# Mutating a minibinder against a Chamaesiphon DUF2087 protein

The target was a DUF2087 domain-containing protein from Chamaesiphon.

Target sequence: MALRVLSSFVENDLITEIPASRKKRRIILKWLVQKFELERRYSEQELNQIIKPIHIDTATLRRELVGYNMMQRDNSIYQRVPESDWRMDSNY

Starting binder sequence: NMTIAELKAEARRLFNEIQGLMARLYAVLAAGGPDAQRISKEILDQIEVVFRKWQPVHRRLKRGERRARRAGLTPEEADLQ

Predicted complex (target, then binder):
Amino acid sequence: MALRVLSSFVENDLITEIPASRKKRRIILKWLVQKFELERRYSEQELNQIIKPIHIDTATLRRELVGYNMMQRDNSIYQRVPESDWRMDSNY
Amino acid sequence: NMTIAELKAEARRLFNEIQGLMARLYAVLAAGGPDAQRISKEILDQIEVVFRKWQPVHRRLKRGERRARRAGLTPEEADLQ
Repeated sequence: MALRVLSSFVENDLITEIPASRKKRRIILKWLVQKFELERRYSEQELNQIIKPIHIDTATLRRELVGYNMMQRDNSIYQRVPESDWRMDSNY
Repeated sequence: NMTIAELKAEARRLFNEIQGLMARLYAVLAAGGPDAQRISKEILDQIEVVFRKWQPVHRRLKRGERRARRAGLTPEEADLQ
């Protein structure tokens, strides 16, 4: 499932389309969040600069990463969350 | 007006353009220098322009391929639609 979803929606580090299916979308987000360092804090601008070449809809991807608790936002600063704390369903 | 074959060719062309821009972006960031931030921003703007052209072509292609599959067409027949 995960490898098939990635091959369908990711090509050469570009997300070709954000999946409508929540299950498939979570798989894409798990791949995306690995682009960020665990011990690094990111401003929203830095986050957008990393995401934008991967997919231009940075706002949707930021919102989804926070919604699954794969990243935390505090005072416009983002940090990657350890996988043990990720949600199975988005709070959004 | 575009056939599935024409959509495939156009989507590939635009995707390759995005890939070239991504490679230039990463090279600028790796080299650094006083203009790196300005140049990377210009490249990111260009990526957005090309992506906005690519995305509707990609979506039309996927819809056309799905329609041809549901109609039972061979790959060759589908390309003419």

All structures and binding outcomes described here were predicted by calculation, with no experimental measurement behind them.

## Around the target's N12 and H55 loops

The first design, Q55R in the binder's second helix, was strongly disfavored by the calculation. The glutamine had only grazed target H55, yet with arginine the binder could no longer be placed reliably. Losing so light a contact hardly explained that, so the longer, charged side chain may have been difficult to accommodate.

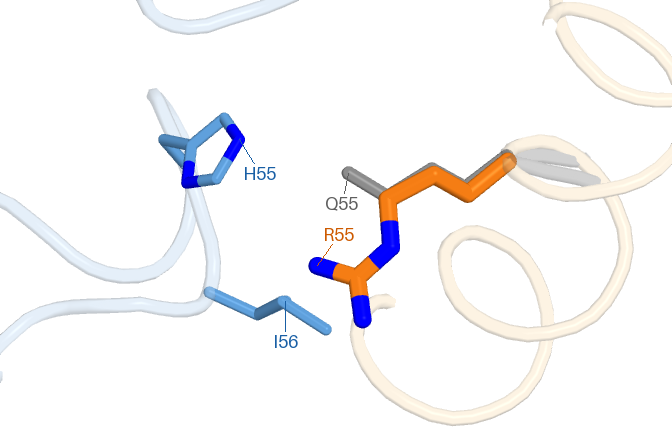
Q55R overlaid on the parent's pose near target H55 and I56, with the old side chain gray, the new one orange and target residues blue. In every panel, a dashed line is a polar contact in that particular model; the text goes by what most predictions agree on, which may be fewer bonds.

With Q19M, in the first helix, predicted affinity fell steeply. The glutamine had rested against target N12 and hydrogen-bonded to its backbone, whereas the mutant had no dependable binding mode. Methionine has a similar length but no amide, which suggested that the polar link to this loop mattered.

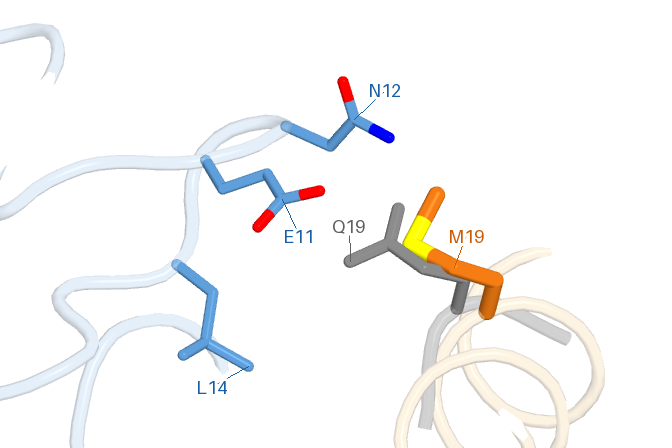
Q19M superimposed on the parent's pose, with target E11, N12 and L14.

M22R, a turn further along, was predicted to boost binding greatly. Methionine had lain against target D13 and P53. Arginine kept that packing and added hydrogen bonds to the backbone of target N12, D13 and P53. Its aliphatic stem could stand in for methionine while its guanidinium donated to carbonyl oxygens, probably anchoring the binder to the loop and the helix together.

Elsewhere, binder Q19 gained a hydrogen bond to target N12, and binder R59 formed a salt bridge with target E17. This design became the parent sequence.

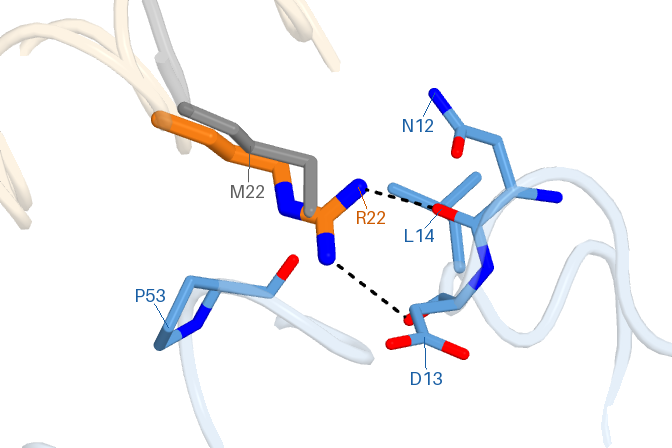
M22R among target N12, D13, L14 and P53.

## Along the binder's second helix

Q37N left predicted affinity essentially unchanged. Glutamine had merely brushed target Q45 and Q49, and the shorter asparagine made no lasting contact, so there was apparently little to lose. The mutation was not carried forward.

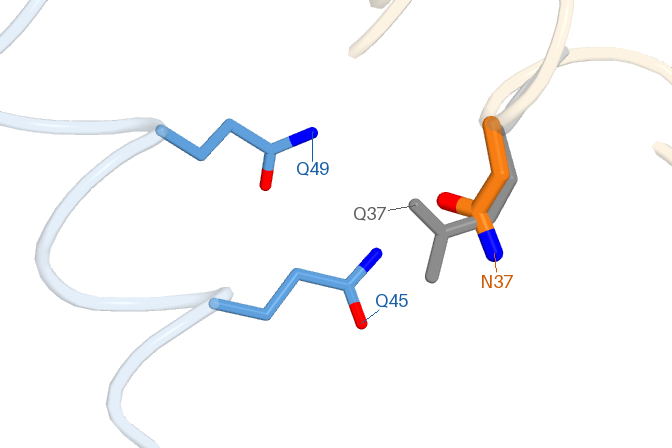
Q37N with target Q45 and Q49.

Computed binding went down with R59N. The arginine's salt bridge to target E17 disappeared, and the short, neutral asparagine found no regular partner. The charge pair therefore seemed to contribute in this parent sequence.

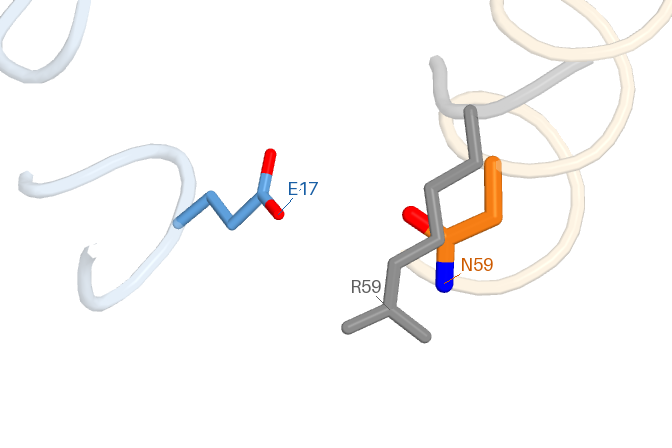
R59N and target E17.

L44W was predicted to diminish binding severely. Leucine had fitted against Q49, K52 and P53 on the target's helix, while tryptophan lay against target K52 and I56. Binder R22 also lost its packing with target D13 and P53, and binder Q19 lost a hydrogen bond to target N12. The bulky indole likely shifted the binder enough to disturb the first helix's contacts.

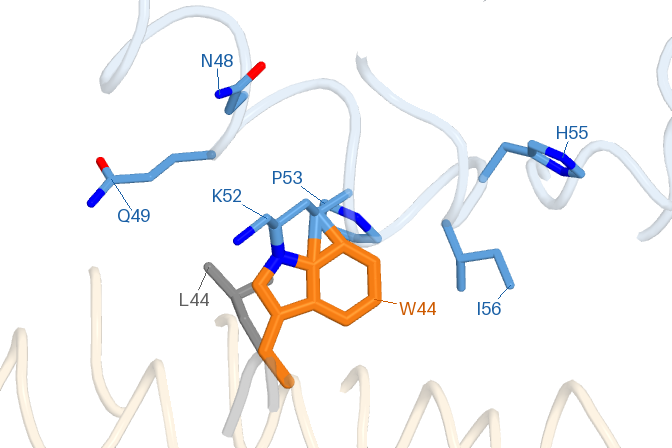
L44W with target N48, Q49, K52, P53, H55 and I56.

The calculation also heavily disfavored L44K. In place of leucine's packing on the target helix, there was no convincing docked arrangement at all. Lysine would have put a positive charge beside target K52 and the nonpolar ring of P53. Taken with the tryptophan result, this pointed to a site suited to a medium-sized hydrophobic residue.

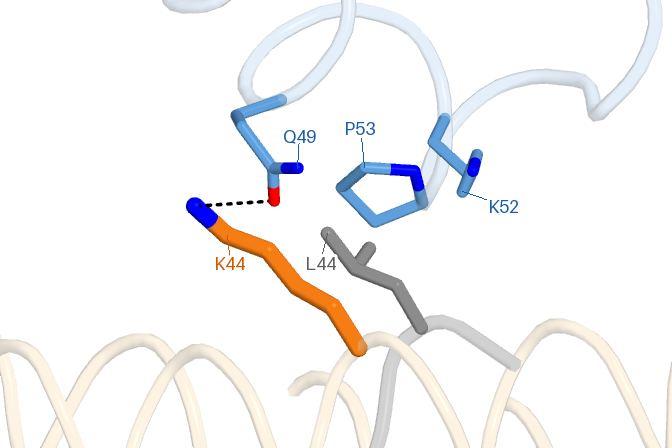
L44K with target Q49, K52 and P53.

Predicted affinity rose with W54Y. Tryptophan had touched target L14 and T16, and tyrosine retained only T16. Binder R12 gained a salt bridge to target E11, and binder Q19 traded its hydrogen bond to target N12 for one to that residue's backbone. Meanwhile, binder F15 lost contact with target N12, and the bridge from binder R59 to target E17 opened.

The smaller ring may have let the binder settle differently on the loop, although this mix of gains and losses gave no single explanation. The parent sequence now carried M22R+W54Y.

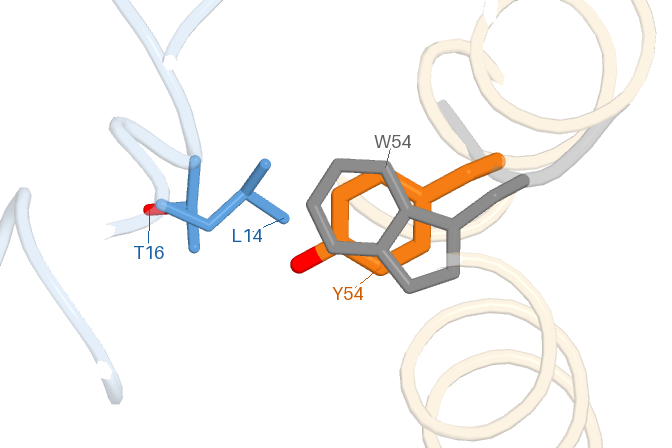
W54Y beside target L14 and T16.

## Facing the target's E11 to T16 loop and P53

F15Y, in the first helix, made computed binding go down sharply. Both rings lay against target E11 and L14, but with tyrosine, binder Q19 lost its hydrogen bond to the backbone of target N12. The added hydroxyl may have crowded the loop or been costly to bury, though the visible change was small for so large an effect.

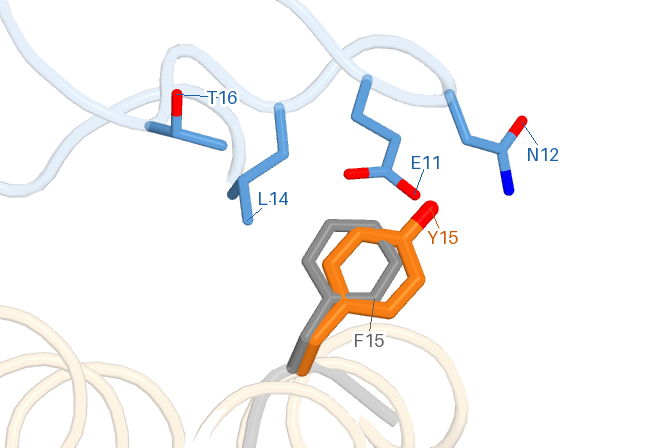
F15Y with target E11, N12, L14 and T16.

With F15I, predicted affinity decreased. Isoleucine still reached target E11 and L14, and binder H58 gained packing and a hydrogen bond with target E17. However, binder R12 lost its bridge to target E11, and binder Y26 came away from target P53. A branched side chain apparently seated the helix differently from a flat ring.

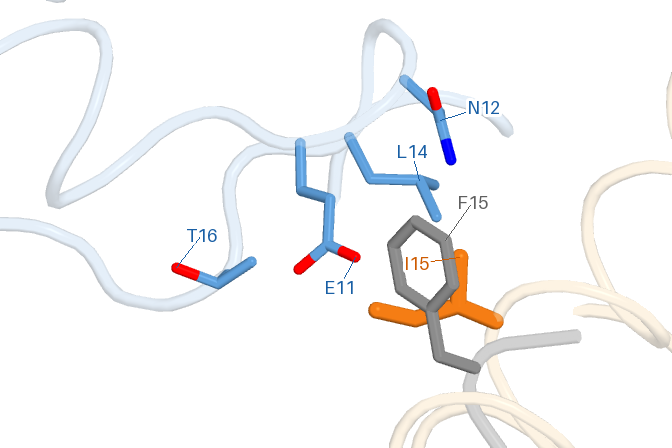
F15I facing target E11, N12, L14 and T16.

The R22E design was strongly disfavored by the calculation. Arginine had hydrogen-bonded to the backbone of target N12, D13 and P53, and with glutamate no trustworthy complex emerged. A carboxylate cannot donate hydrogen bonds to carbonyls, and it may also have been repelled by target D13.

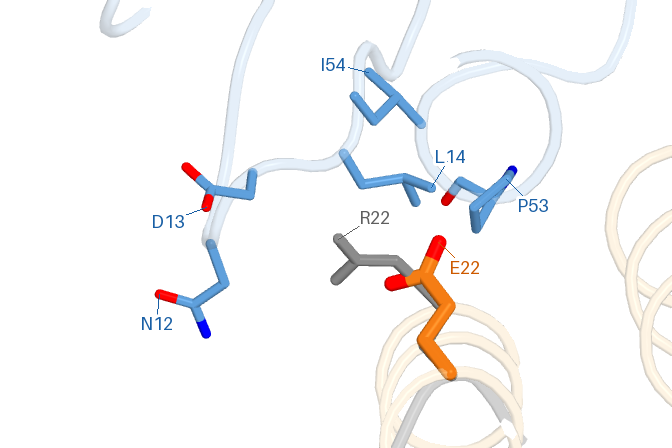
R22E laid over the parent's pose, with target N12, D13, L14, P53 and I54.

Back on the second helix, Y54K brought a large fall in predicted affinity. Tyrosine had leaned on target T16, while lysine made no persistent contact. Binder H58 also left target T16, and binder Y26 left target P53, suggesting that the ring helped support packing beyond its own site.

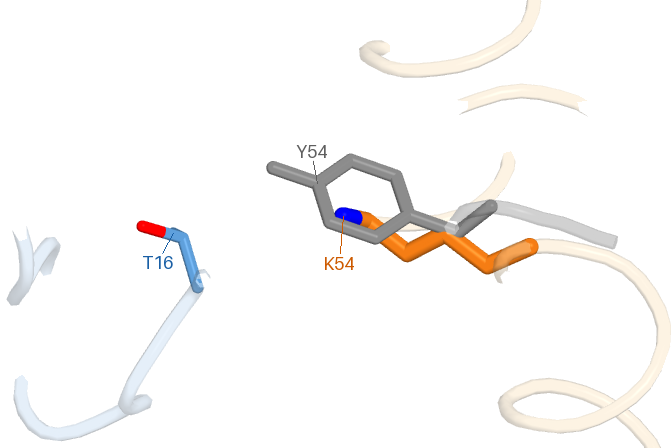
Y54K and target T16.

For Y54F, computed binding stayed about level. Phenylalanine met target T16 as tyrosine had, so the hydroxyl appeared dispensable. Across the residues tried here, a six-membered aromatic ring seemed to suit the site better than a larger indole or a flexible, charged chain. The parent sequence kept its tyrosine.

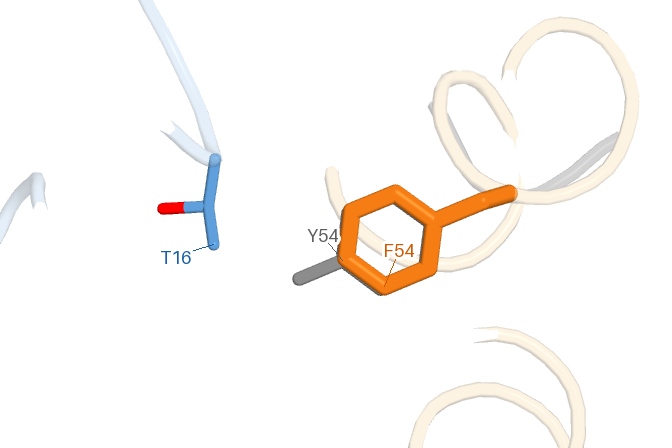
Y54F beside target T16.

R22S was predicted to diminish binding greatly. Serine only skimmed target P53 and reproduced none of arginine's backbone hydrogen bonds. New packing of binder F15 on target N12 and a hydrogen bond from binder Q37 to target Q45 did not compensate. Read alongside methionine and glutamate, serine suggested that this position needed both length and a donor group at the tip.

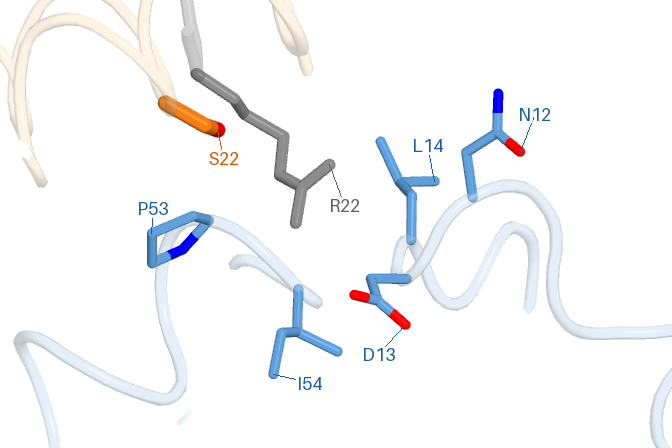
R22S with target N12, D13, L14, P53 and I54.

## The first helix opposite target E11 and L14

Predicted affinity fell with I18F. Isoleucine had contacted target L14, and phenylalanine extended to target P53 as well. Binder F15, Q37 and Y54 also picked up contacts with target N12, Q45 and L14, respectively.

Against those gains, the binder lost the R12 bridge to target E11, the Q19 bond to the target N12 backbone, and the Y26 packing on target P53. The larger ring probably displaced interactions worth more than those it created.

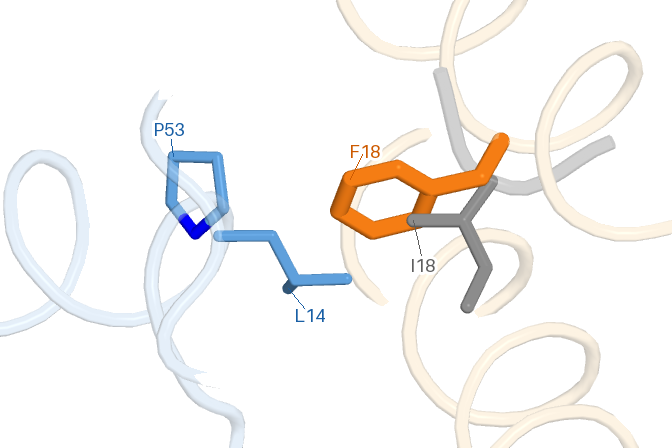
I18F with target L14 and P53.

The calculation was roughly indifferent to F15H, which was not carried forward. Histidine kept phenylalanine's contact with target E11 and gave up the one with L14. A flat ring against E11 appeared to be enough, even a smaller and more polar one.

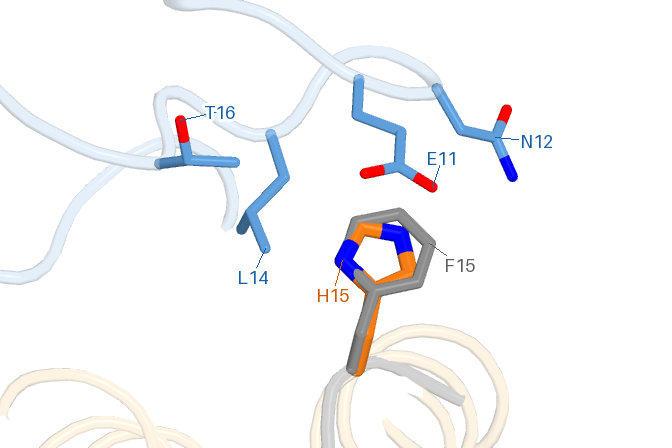
F15H near target E11, N12, L14 and T16.

Computed binding went down when the mutation was F15L. Like histidine, leucine kept target E11 and lost L14, so that loss alone could not explain the result. Here, binder Q19 also moved its hydrogen bond from the backbone of target N12 to that of E11, and binder H58 moved from target T16 to E17. As with isoleucine, an aliphatic replacement seemed to alter how the binder sat along the loop.

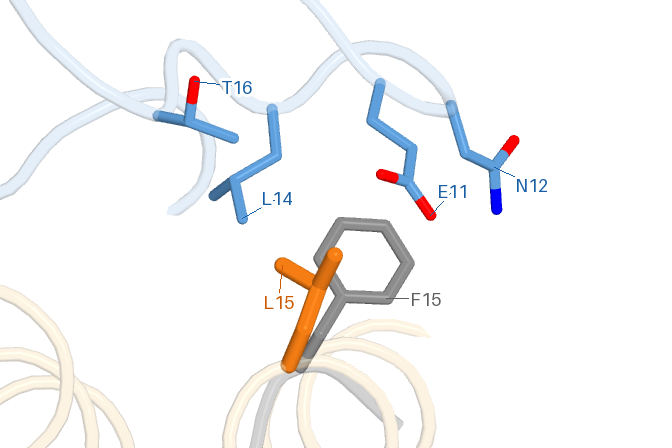
F15L opposite target E11, N12, L14 and T16.

The binder mutation R12N decreased predicted affinity. Arginine had formed a salt bridge with target E11, whereas asparagine held no stable contact, and binder Q19 lost its bond to the backbone of target N12. The long, positive side chain likely helped hold this end of the helix against the loop.

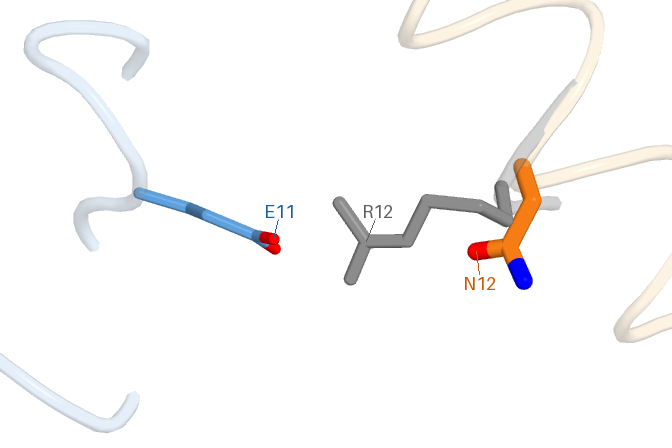
Binder mutation R12N with target E11.

## The interface as a whole

The best design overall was M22R+W54Y. Its predicted affinity rose far above that of the starting binder, and its interface was modelled with confidence.

Final binder sequence: NMTIAELKAEARRLFNEIQGLRARLYAVLAAGGPDAQRISKEILDQIEVVFRKYQPVHRRLKRGERRARRAGLTPEEADLQ

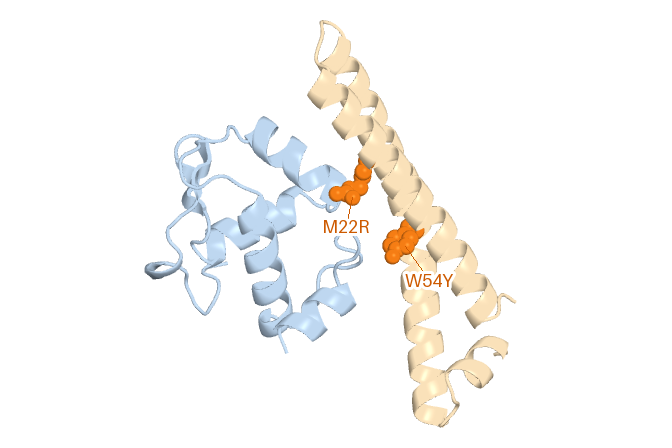
The final complex, with the target pale blue, the binder pale orange and the side chains changed by M22R+W54Y as orange spheres.

The predictions favored a binder that spanned the target's E11 to T16 loop and its K52 to I56 segment. The clearest preference was for arginine at binder position 22, long enough to hydrogen-bond to the backbone of both. Along the loop, they favored an amide at binder position 19 for the target N12 backbone, and a long, positive side chain at position 12 for target E11.

For packing, they favored phenylalanine or histidine at binder position 15, tyrosine or phenylalanine at 54, and compact aliphatic residues at 18 and 44. Binder L25, Y26, F51, R52 and H58 supplied further packing, and binder E48 formed a salt bridge with target K52, but none of these was varied.

In the binder, the calculations argued against larger rings at 18, 44 and 54, lysine at 44 or 54, and arginine at 55. They also disfavored tyrosine or branched aliphatic residues at 15, methionine at 19, a short or acidic residue at 22, and replacing a salt-bridging arginine with asparagine. Extra contacts were no advantage in the predictions when they came at the cost of the binder's polar links to target E11 and N12.